# Reading a nanobody interface on a penicillin-binding protein

The surface covered here has two faces. One is a helix whose exposed side offers small, nonpolar residues flanked by charged ones; the other is a neighboring strand with greasy side chains and an open backbone edge. A short loop joins them. The target is a penicillin-binding protein from Enterobacterales, and the sequence shown may be just one of its domains. The binder is a nanobody, a single antibody domain that makes contact mostly through three loops, CDR1 to CDR3.

Every structure, contact and outcome below is a computed prediction; no binding has been measured.

Target sequence: MDIKISIADTCFEHLSATEYDAYVAELGARVKEVYPESSLLIVHDGDETTFTAEGFHDNEEVRIVLHELQQDVLQHGHWRS

Starting nanobody: QVQLQESGGGLVQPGGSLRLSCSASGSIGTRYYNGWYRQALGKQRELVANINSDGRINYIDSVKGRFTISRDNAKNMVYLQMNSLKPEDTAVYFCNAWGLYSGSRPVAEDYWGQGTQVTVSS

The predicted pose of the binder on its target:
Amino acid sequence: MDIKISIADTCFEHLSATEYDAYVAELGARVKEVYPESSLLIVHDGDETTFTAEGFHDNEEVRIVLHELQQDVLQHGHWRS
Amino acid sequence: QVQLQESGGGLVQPGGSLRLSCSASGSIGTRYYNGWYRQALGKQRELVANINSDGRINYIDSVKGRFTISRDNAKNMVYLQMNSLKPEDTAVYFCNAWGLYSGSRPVAEDYWGQGTQVTVSS
Repeated sequence: MDIKISIADTCFEHLSATEYDAYVAELGARVKEVYPESSLLIVHDGDETTFTAEGFHDNEEVRIVLHELQQDVLQHGHWRS
Repeated sequence: QVQLQESGGGLVQPGGSLRLSCSASGSIGTRYYNGWYRQALGKQRELVANINSDGRINYIDSVKGRFTISRDNAKNMVYLQMNSLKPEDTAVYFCNAWGLYSGSRPVAEDYWGQGTQVTVSS
């Protein structure tokens, strides 16, 4: 079961290195809580935020959950202090 | 390349104790998540315990109160103290690290050890 999250470059345009690391760590922790047996790859290398899920019973359901988690962490995460 | 290596597994009687260690070698960046997982014969790998970058710790219910995860960041070591061991704890135990370990651009990914066998039997 494999998860990849590509986070758009624009999400990080105004973040310090410390804020970036805290955001990635919180997002990863949230994903690992829901899908603890999955492999997780988070990258910062594209124009759009995208979610890939493979090897799950319902990959589309997983992608929807990942989108919700990413939005919640981005807007309401503890990394914002 | 990051490599994780577990040690401390073995054969133990019910009620006994073992201490697992996980060492990291290679080029290591910031680690955000450390975990211990186990896989019993014929079963899927399951989480046992984790510790995240802010120090929060979680255990699955079946090991809570018996197992203790800890981390020594200065030595790049993660530990699992296992007390009051039961036959159902028999499994291969894997060390996991997830975080930023790569070189030329940010990547957060999983790294796994090869596993260490823990066998609890009379």

Numbering simply counts along each chain as shown, not by an antibody scheme.

In the starting model, CDR3 does much of the work. Binder W98 packs on target V24, G28, K32, L40 and I42, and its side chain hydrogen-bonds to the backbone of L40. Binder D110 forms a salt bridge with K32 and also bonds to the L40 backbone. P106 packs on Y20, while A108 pairs backbone to backbone with I42. From CDR1, Y32 hydrogen-bonds to D21 and packs on D21 and A25, and Y33 packs on K32. Two framework residues reach the loop: the Y37 side chain bonds to the backbone of P36, and L47 packs on P36 while its own backbone bonds to E37.

Each design below edits the incumbent, the best design so far.

## 1. W98I, L100F and E109N

This design combines three CDR3 edits: W to I at position 98, L to F at 100 and E to N at 109. Together they are predicted to be strongly deleterious, and the starting design remains the incumbent. W98 spans helix and strand, whereas L100 only grazes D21, and E109 only grazes L40 and L41. Isoleucine is smaller than tryptophan and cannot hydrogen-bond through its side chain, a likely part of the problem. The model settles on no reliable pose, however, so the three effects cannot be separated.

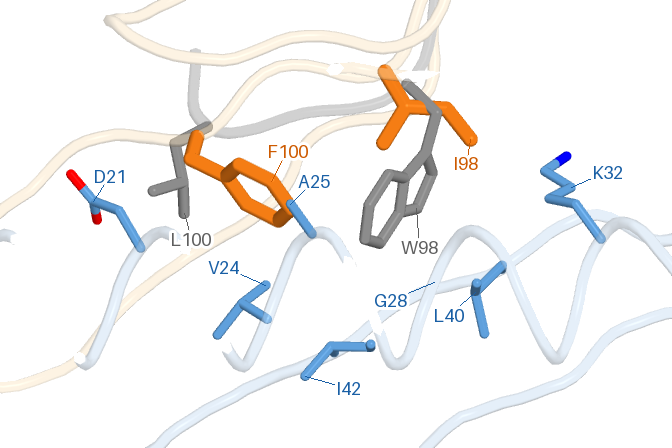
Close-up of W98I and L100F laid onto the earlier design's pose, with the old side chains gray, the new ones orange and target residues, including V24, K32 and L40, blue. The close-ups each come from a single predicted structure, whose polar contacts are dashed; the text counts only contacts that most of the models share.

## 2. N34M

The edit is N to M at position 34, in CDR1. It ranks far worse, so the incumbent stays. Neither side chain holds a steady contact with the target. Elsewhere, Y32 loses its hydrogen bond to D21 and its packing on D21 and A25, while L100 gains packing on V24, R105 on H44 and D110 on S39. The change swaps a polar side chain for a nonpolar one, but these contacts do not clearly explain so large a predicted drop.

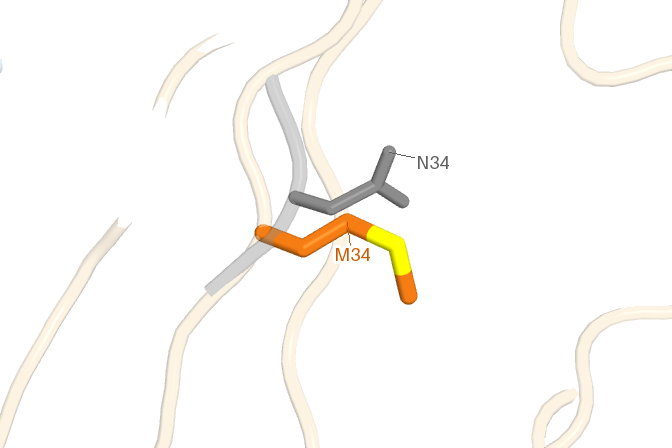
Close-up of N34M, where no target residue is close enough to be drawn.

## 3. Y32K, V107T and D110T

This design takes Y to K at position 32 in CDR1, with V to T at 107 and D to T at 110 in CDR3. Predicted binding is greatly reduced, and the incumbent is unchanged. Before the edits, Y32 contacts D21 and A25, V107 brushes L41, I42 and V43, and D110 pairs with K32. Threonine has no charge to offer that lysine, which may contribute. With no dependable pose and three edits at once, the blame cannot be assigned.

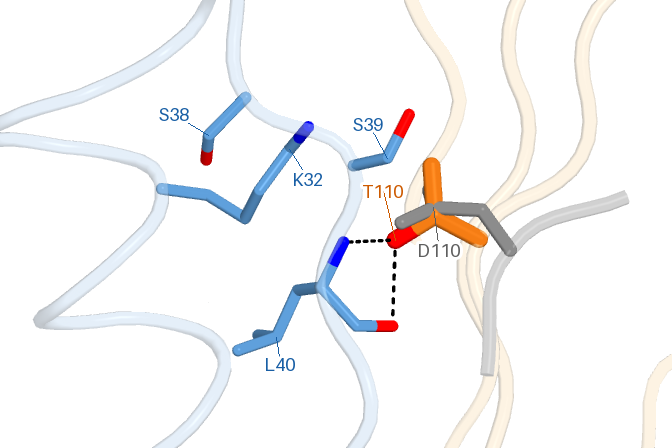
Close-up of D110T, with target residues K32, S38, S39 and L40.

## 4. W98Y

The edit is W to Y at position 98, in CDR3. On its own it is predicted to be strongly deleterious, and the incumbent keeps its tryptophan. W98 lies against V24, G28, K32, L40 and I42 and bonds to the L40 backbone. Tyrosine is also aromatic and can also hydrogen-bond, but it is smaller, so it probably covers less of this nonpolar surface. No confident model of the variant exists to show what is lost.

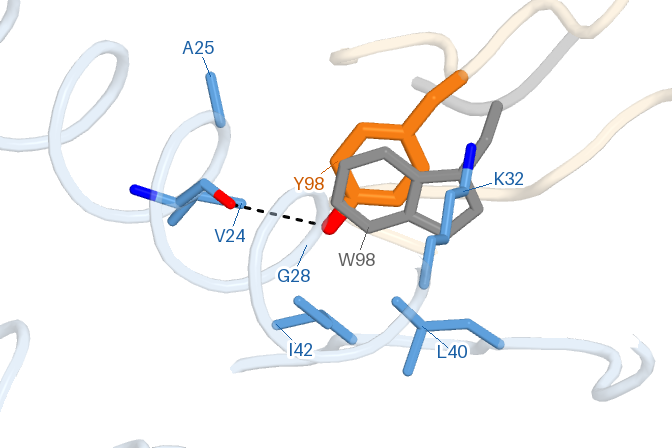
Close-up of W98Y, with target residues V24, A25, G28, K32, L40 and I42.

## 5. Y32W

The edit is Y to W at position 32, in CDR1. It is predicted to be neutral, so the incumbent carries on without it. Y32 begins with a hydrogen bond to D21 and packing on D21 and A25; W32 keeps no steady contact with the target. Meanwhile, L100 gains packing on V24, which may offset part of the loss. The prediction evidently does not depend heavily on the Y32 contacts.

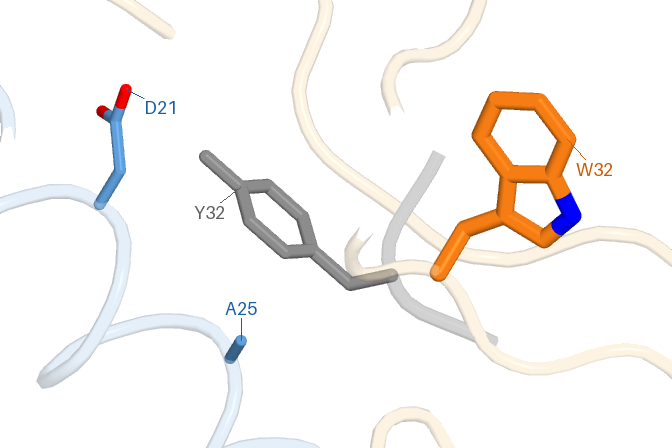
Close-up of Y32W, with target residues D21 and A25.

## 6. S53K

The edit is S to K at position 53, in CDR2. The design ranks worse, and the incumbent holds. Serine only skims A25, and so does lysine. The visible difference is at Y32, which loses its hydrogen bond to D21 and its packing there. A plausible reason is that lysine brings a long, charged chain to a small nonpolar neighbor and finds no partner for its charge.

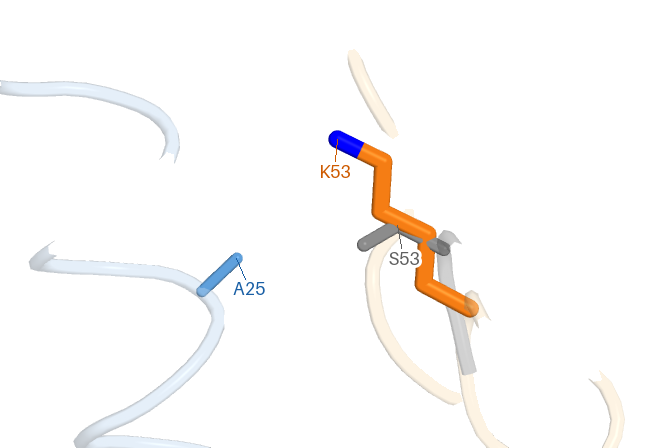
Close-up of S53K, with target residue A25.

## 7. P106S, V107W and D110S

Three CDR3 edits come together: P to S at position 106, V to W at 107 and D to S at 110. Predicted affinity decreases sharply, and none is carried forward. In the incumbent, P106 packs on Y20, V107 brushes the strand at L41, I42 and V43, and D110 pairs with K32. Serine, like threonine, is uncharged and cannot replace that salt bridge. This may matter, but no trustworthy pose emerges, and the edits are not isolated.

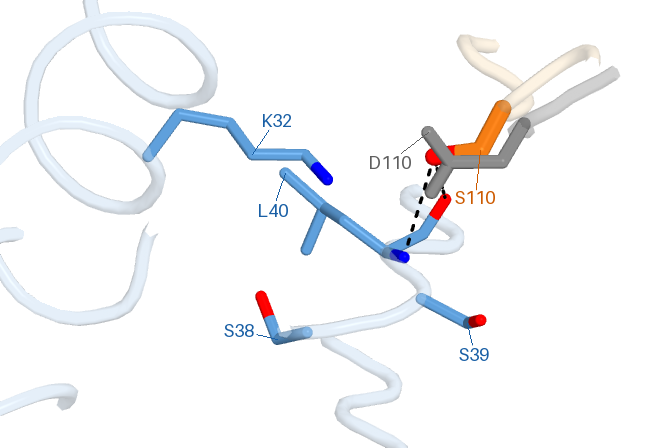
Close-up of D110S, with target residues K32, S38, S39 and L40.

## 8. Y33I

The edit is Y to I at position 33, in CDR1. It is predicted to be beneficial, and I33 enters the incumbent. Where Y33 packs only on K32, I33 packs on G28, A29 and K32. A compact, nonpolar side chain probably suits this stretch of helix, with its small residues. R31 also gains packing on A22 and A25. Y32 loses its contacts with D21 and A25, yet the design still ranks better, so those contacts are not a reliable guide to the outcome.

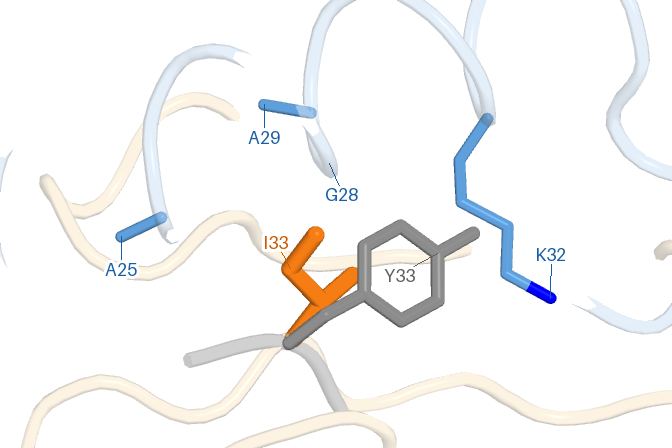
Close-up of Y33I, with target residues A25, G28, A29 and K32.

## 9. E109Q

The edit is E to Q at position 109, in CDR3. Predicted binding is essentially unchanged, and the incumbent keeps E109. Both side chains merely skim L40 and L41 on the strand, while the backbone of L47 gains a hydrogen bond to E37. Glutamine is close to glutamate in size but has no charge, and the charge has no partner among the listed contacts. That fits a neutral result.

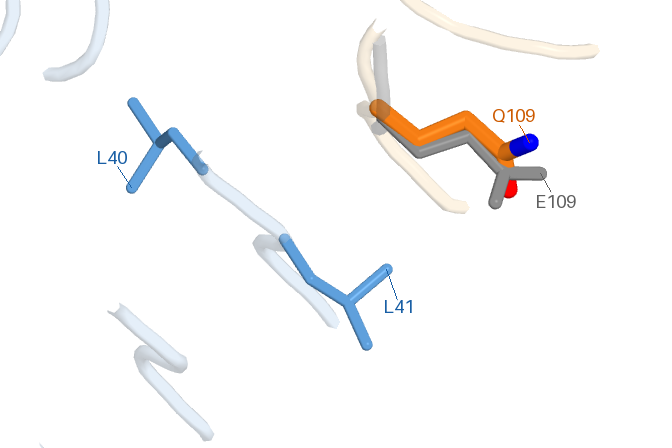
Close-up of E109Q, with target residues L40 and L41.

## 10. R31Q, L100W and D110L

This design joins R to Q at position 31 in CDR1 with L to W at 100 and D to L at 110 in CDR3. It ranks far worse, and the incumbent stands. There, R31 packs on A22 and A25, L100 packs on D21 and V24, and D110 pairs with K32 and bonds to the L40 backbone. Leucine can make neither of D110's polar contacts, a probable cost. The pose is again unreliable, and the share owed to each edit is unknown.

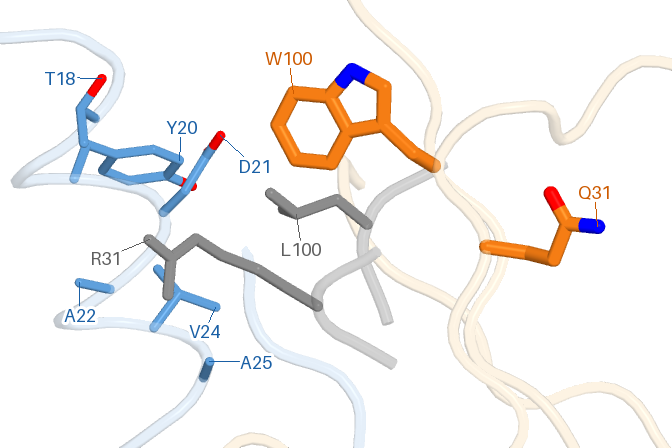
Close-up of L100W and R31Q laid onto the earlier design's pose, with target residues including D21, A22, V24 and A25.

## 11. R105N

The edit is R to N at position 105, in CDR3. It is predicted to be strongly deleterious, and R105 stays. The local contact hardly differs: arginine and asparagine each just graze H44. R31, over in CDR1, loses its packing on A22 and A25. Asparagine is shorter and lacks arginine's positive charge, but the listed contacts do not account for the size of the effect.

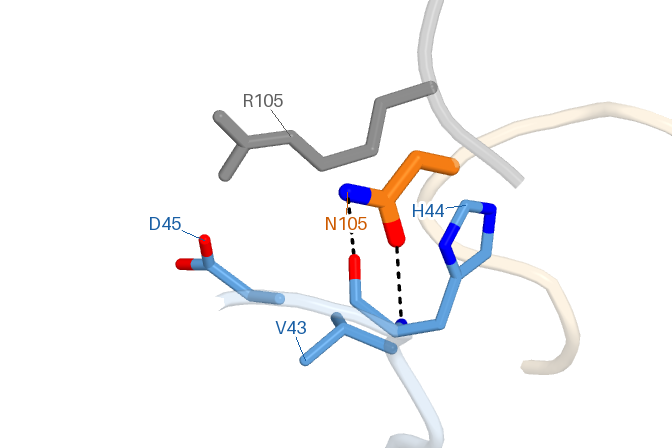
Close-up of R105N, with target residues V43, H44 and D45.

## 12. R31F

The edit is R to F at position 31, in CDR1. The design ranks better, and F31 joins I33 in the incumbent. Curiously, R31 packs on A22 and A25, whereas F31 has no steady contact with the target. Next door, Y32 gains a hydrogen bond to D21 and packing on V24 and A25, while L100 loses its packing on D21. The gain may be indirect, but the contacts do not settle why.

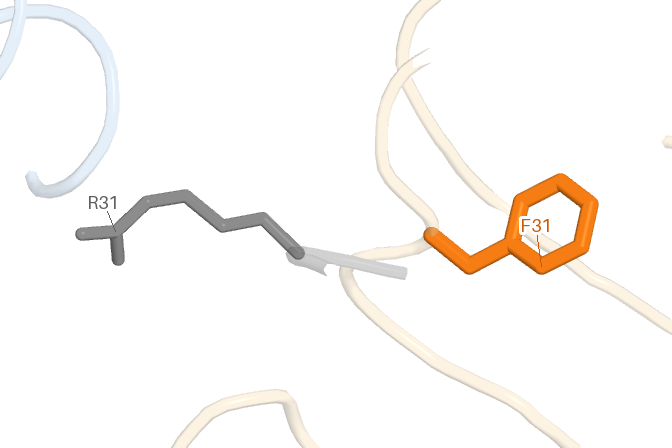
Close-up of R31F, with the old binder laid onto the new pose and no target residue close enough to be drawn.

## 13. R56T, G99A and P106I

This design combines R to T at position 56 in CDR2 with G to A at 99 and P to I at 106 in CDR3. Predicted binding is greatly reduced, and the incumbent is retained. R56 forms a salt bridge with E33, P106 packs on Y20 and H44, and G99 has no steady contact. Threonine cannot supply the positive charge facing E33, a possible cause. Without a confident pose or single edits, it remains only possible.

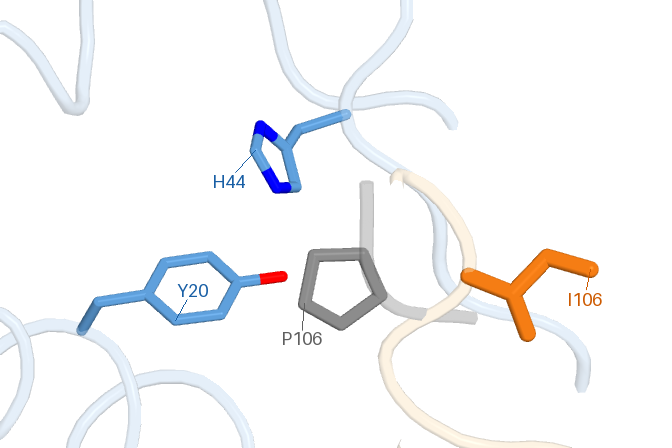
Close-up of P106I laid onto the earlier design's pose, with target residues Y20 and H44.

## 14. P106I, A108W and E109Q

Three CDR3 edits arrive together: P to I at position 106, A to W at 108 and E to Q at 109. The set is predicted to be beneficial, and all three join F31 and I33 in the incumbent. W108 keeps the backbone pairing with I42 and adds packing on Y20, D21, V24, A25 and I42. I106 keeps H44 but loses Y20, and Q109 still skims L40 and L41. R105 gains a salt bridge with D21, while Y32 loses its bond to D21 and its packing on V24. The large aromatic surface of W108 is a likely contributor, though this design does not isolate it.

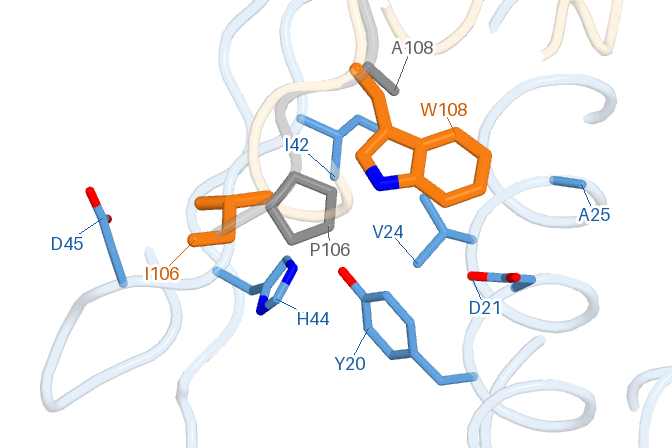
Close-up of A108W and P106I, with target residues including Y20, D21, V24, A25, I42 and H44.

## 15. R105H

The edit is R to H at position 105, in CDR3. It is predicted to be neutral, and the incumbent keeps R105. In this context, arginine forms a salt bridge with D21, and its side chain bonds to the backbone of A17. Histidine only brushes Y20 and D21. Losing both polar contacts without a predicted penalty suggests that they add little here.

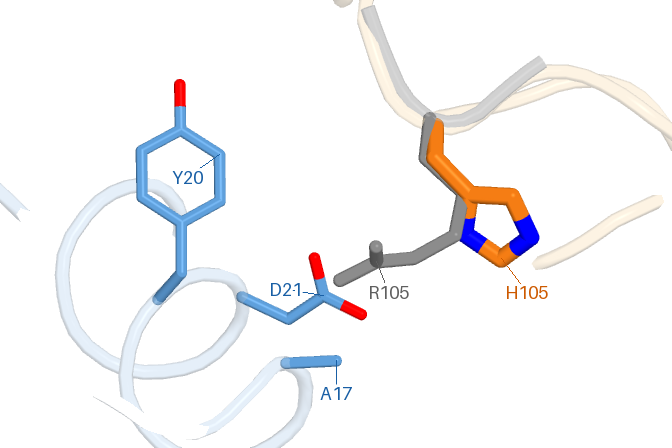
Close-up of R105H, with target residues A17, Y20 and D21.

## 16. I33A

The edit is I to A at position 33, in CDR1. Predicted affinity decreases sharply, so I33 stays. Isoleucine packs on A29 and K32, while alanine makes no steady contact. N52 gains packing on A29, but W108 loses its packing on D21 and A25. The likely reason is simple: alanine is too small to replace the nonpolar surface that isoleucine provides.

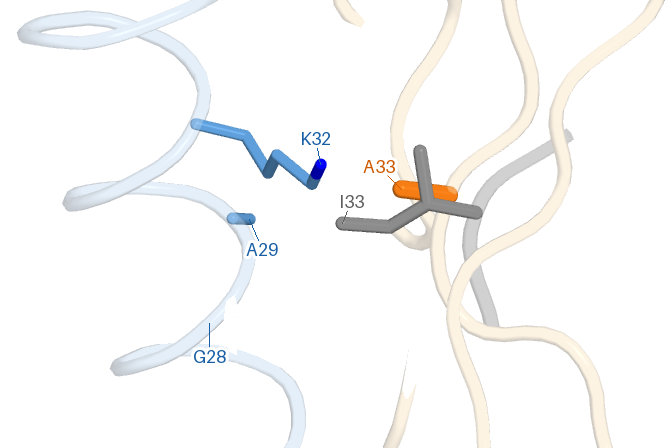
Close-up of I33A, with target residues G28, A29 and K32.

## 17. N52H

The edit is N to H at position 52, in CDR2. It ranks about level with the incumbent, which keeps N52. Asparagine only grazes A29; histidine packs on it. The larger side chain gains contact, but alanine offers little surface, which may be why the prediction barely moves.

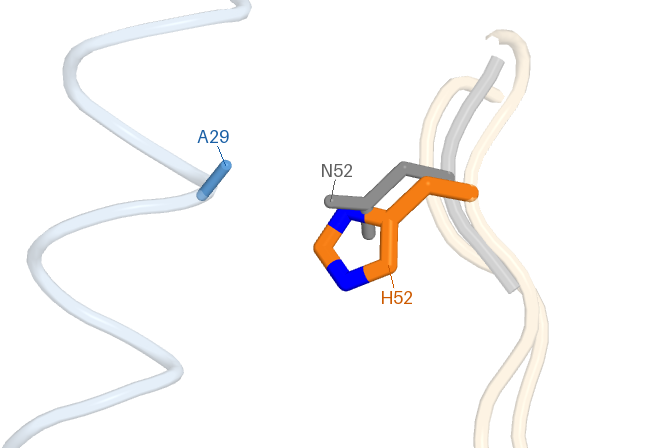
Close-up of N52H, with target residue A29.

## 18. I106T

The edit is I to T at position 106, in CDR3. Predicted binding is unchanged, and the incumbent keeps I106. Both side chains pack on H44. Threonine is smaller and more polar, yet it preserves this contact, which fits the neutral result.

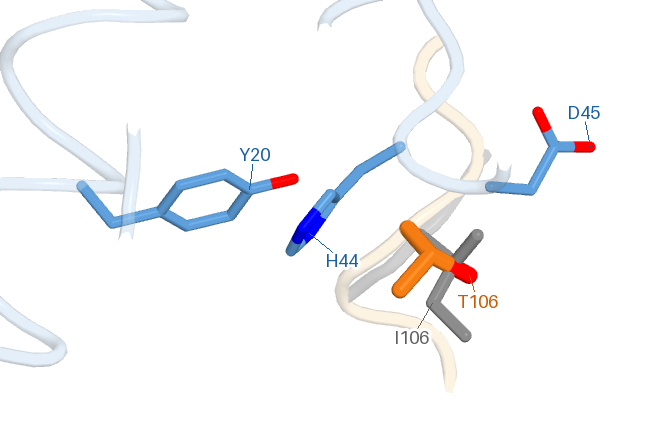
Close-up of I106T, with target residues Y20, H44 and D45.

## What this target wants from a binder

The overall best is the design that carries R31F, Y33I, P106I, A108W and E109Q. It is predicted to bind far better than the starting nanobody.

Final nanobody: QVQLQESGGGLVQPGGSLRLSCSASGSIGTFYINGWYRQALGKQRELVANINSDGRINYIDSVKGRFTISRDNAKNMVYLQMNSLKPEDTAVYFCNAWGLYSGSRIVWQDYWGQGTQVTVSS

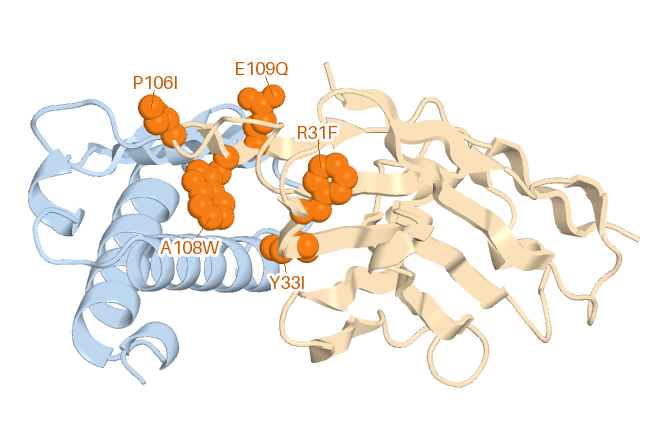
The whole final complex, with the target pale blue, the binder pale orange and the side chains that differ from the start shown as orange spheres.

The predictions favor a large aromatic anchor between helix and strand. Position 98 wants tryptophan: tyrosine alone is strongly unfavorable, and isoleucine fares just as badly, though in company. Tryptophan at 108 probably helps by covering Y20, D21, V24, A25 and I42. It is never isolated, but its partners look close to neutral elsewhere: E109Q changes little alone, and I106 can become threonine without a predicted loss.

Position 33 wants a mid-sized nonpolar side chain against A29 and K32. Isoleucine ranks above tyrosine, and alanine is far too small. At 110, a negative charge facing K32 looks worth keeping. Threonine, serine and leucine all appear in designs that rank far worse, but always beside other edits. The same caution applies to R56, which faces E33.

Other positions teach restraint. Y32 can become tryptophan at no predicted cost, and its contacts come and go without tracking the outcome. Position 105 accepts histidine in the later design, but asparagine is strongly unfavorable in an earlier one, so its rule remains open. Phenylalanine at 31 helps and methionine at 34 hurts, both for reasons the contacts leave unclear. On the CDR2 side, 52 tolerates asparagine or histidine, while lysine at 53 is unfavorable. The framework contacts of Y37 and L47 with P36 and E37 persist in the final model, but neither residue is ever edited.

What to avoid, then, is shrinking the side chains at 98 or 33, placing an unpartnered charge near A25, and giving up the charge at 110 without testing that change alone.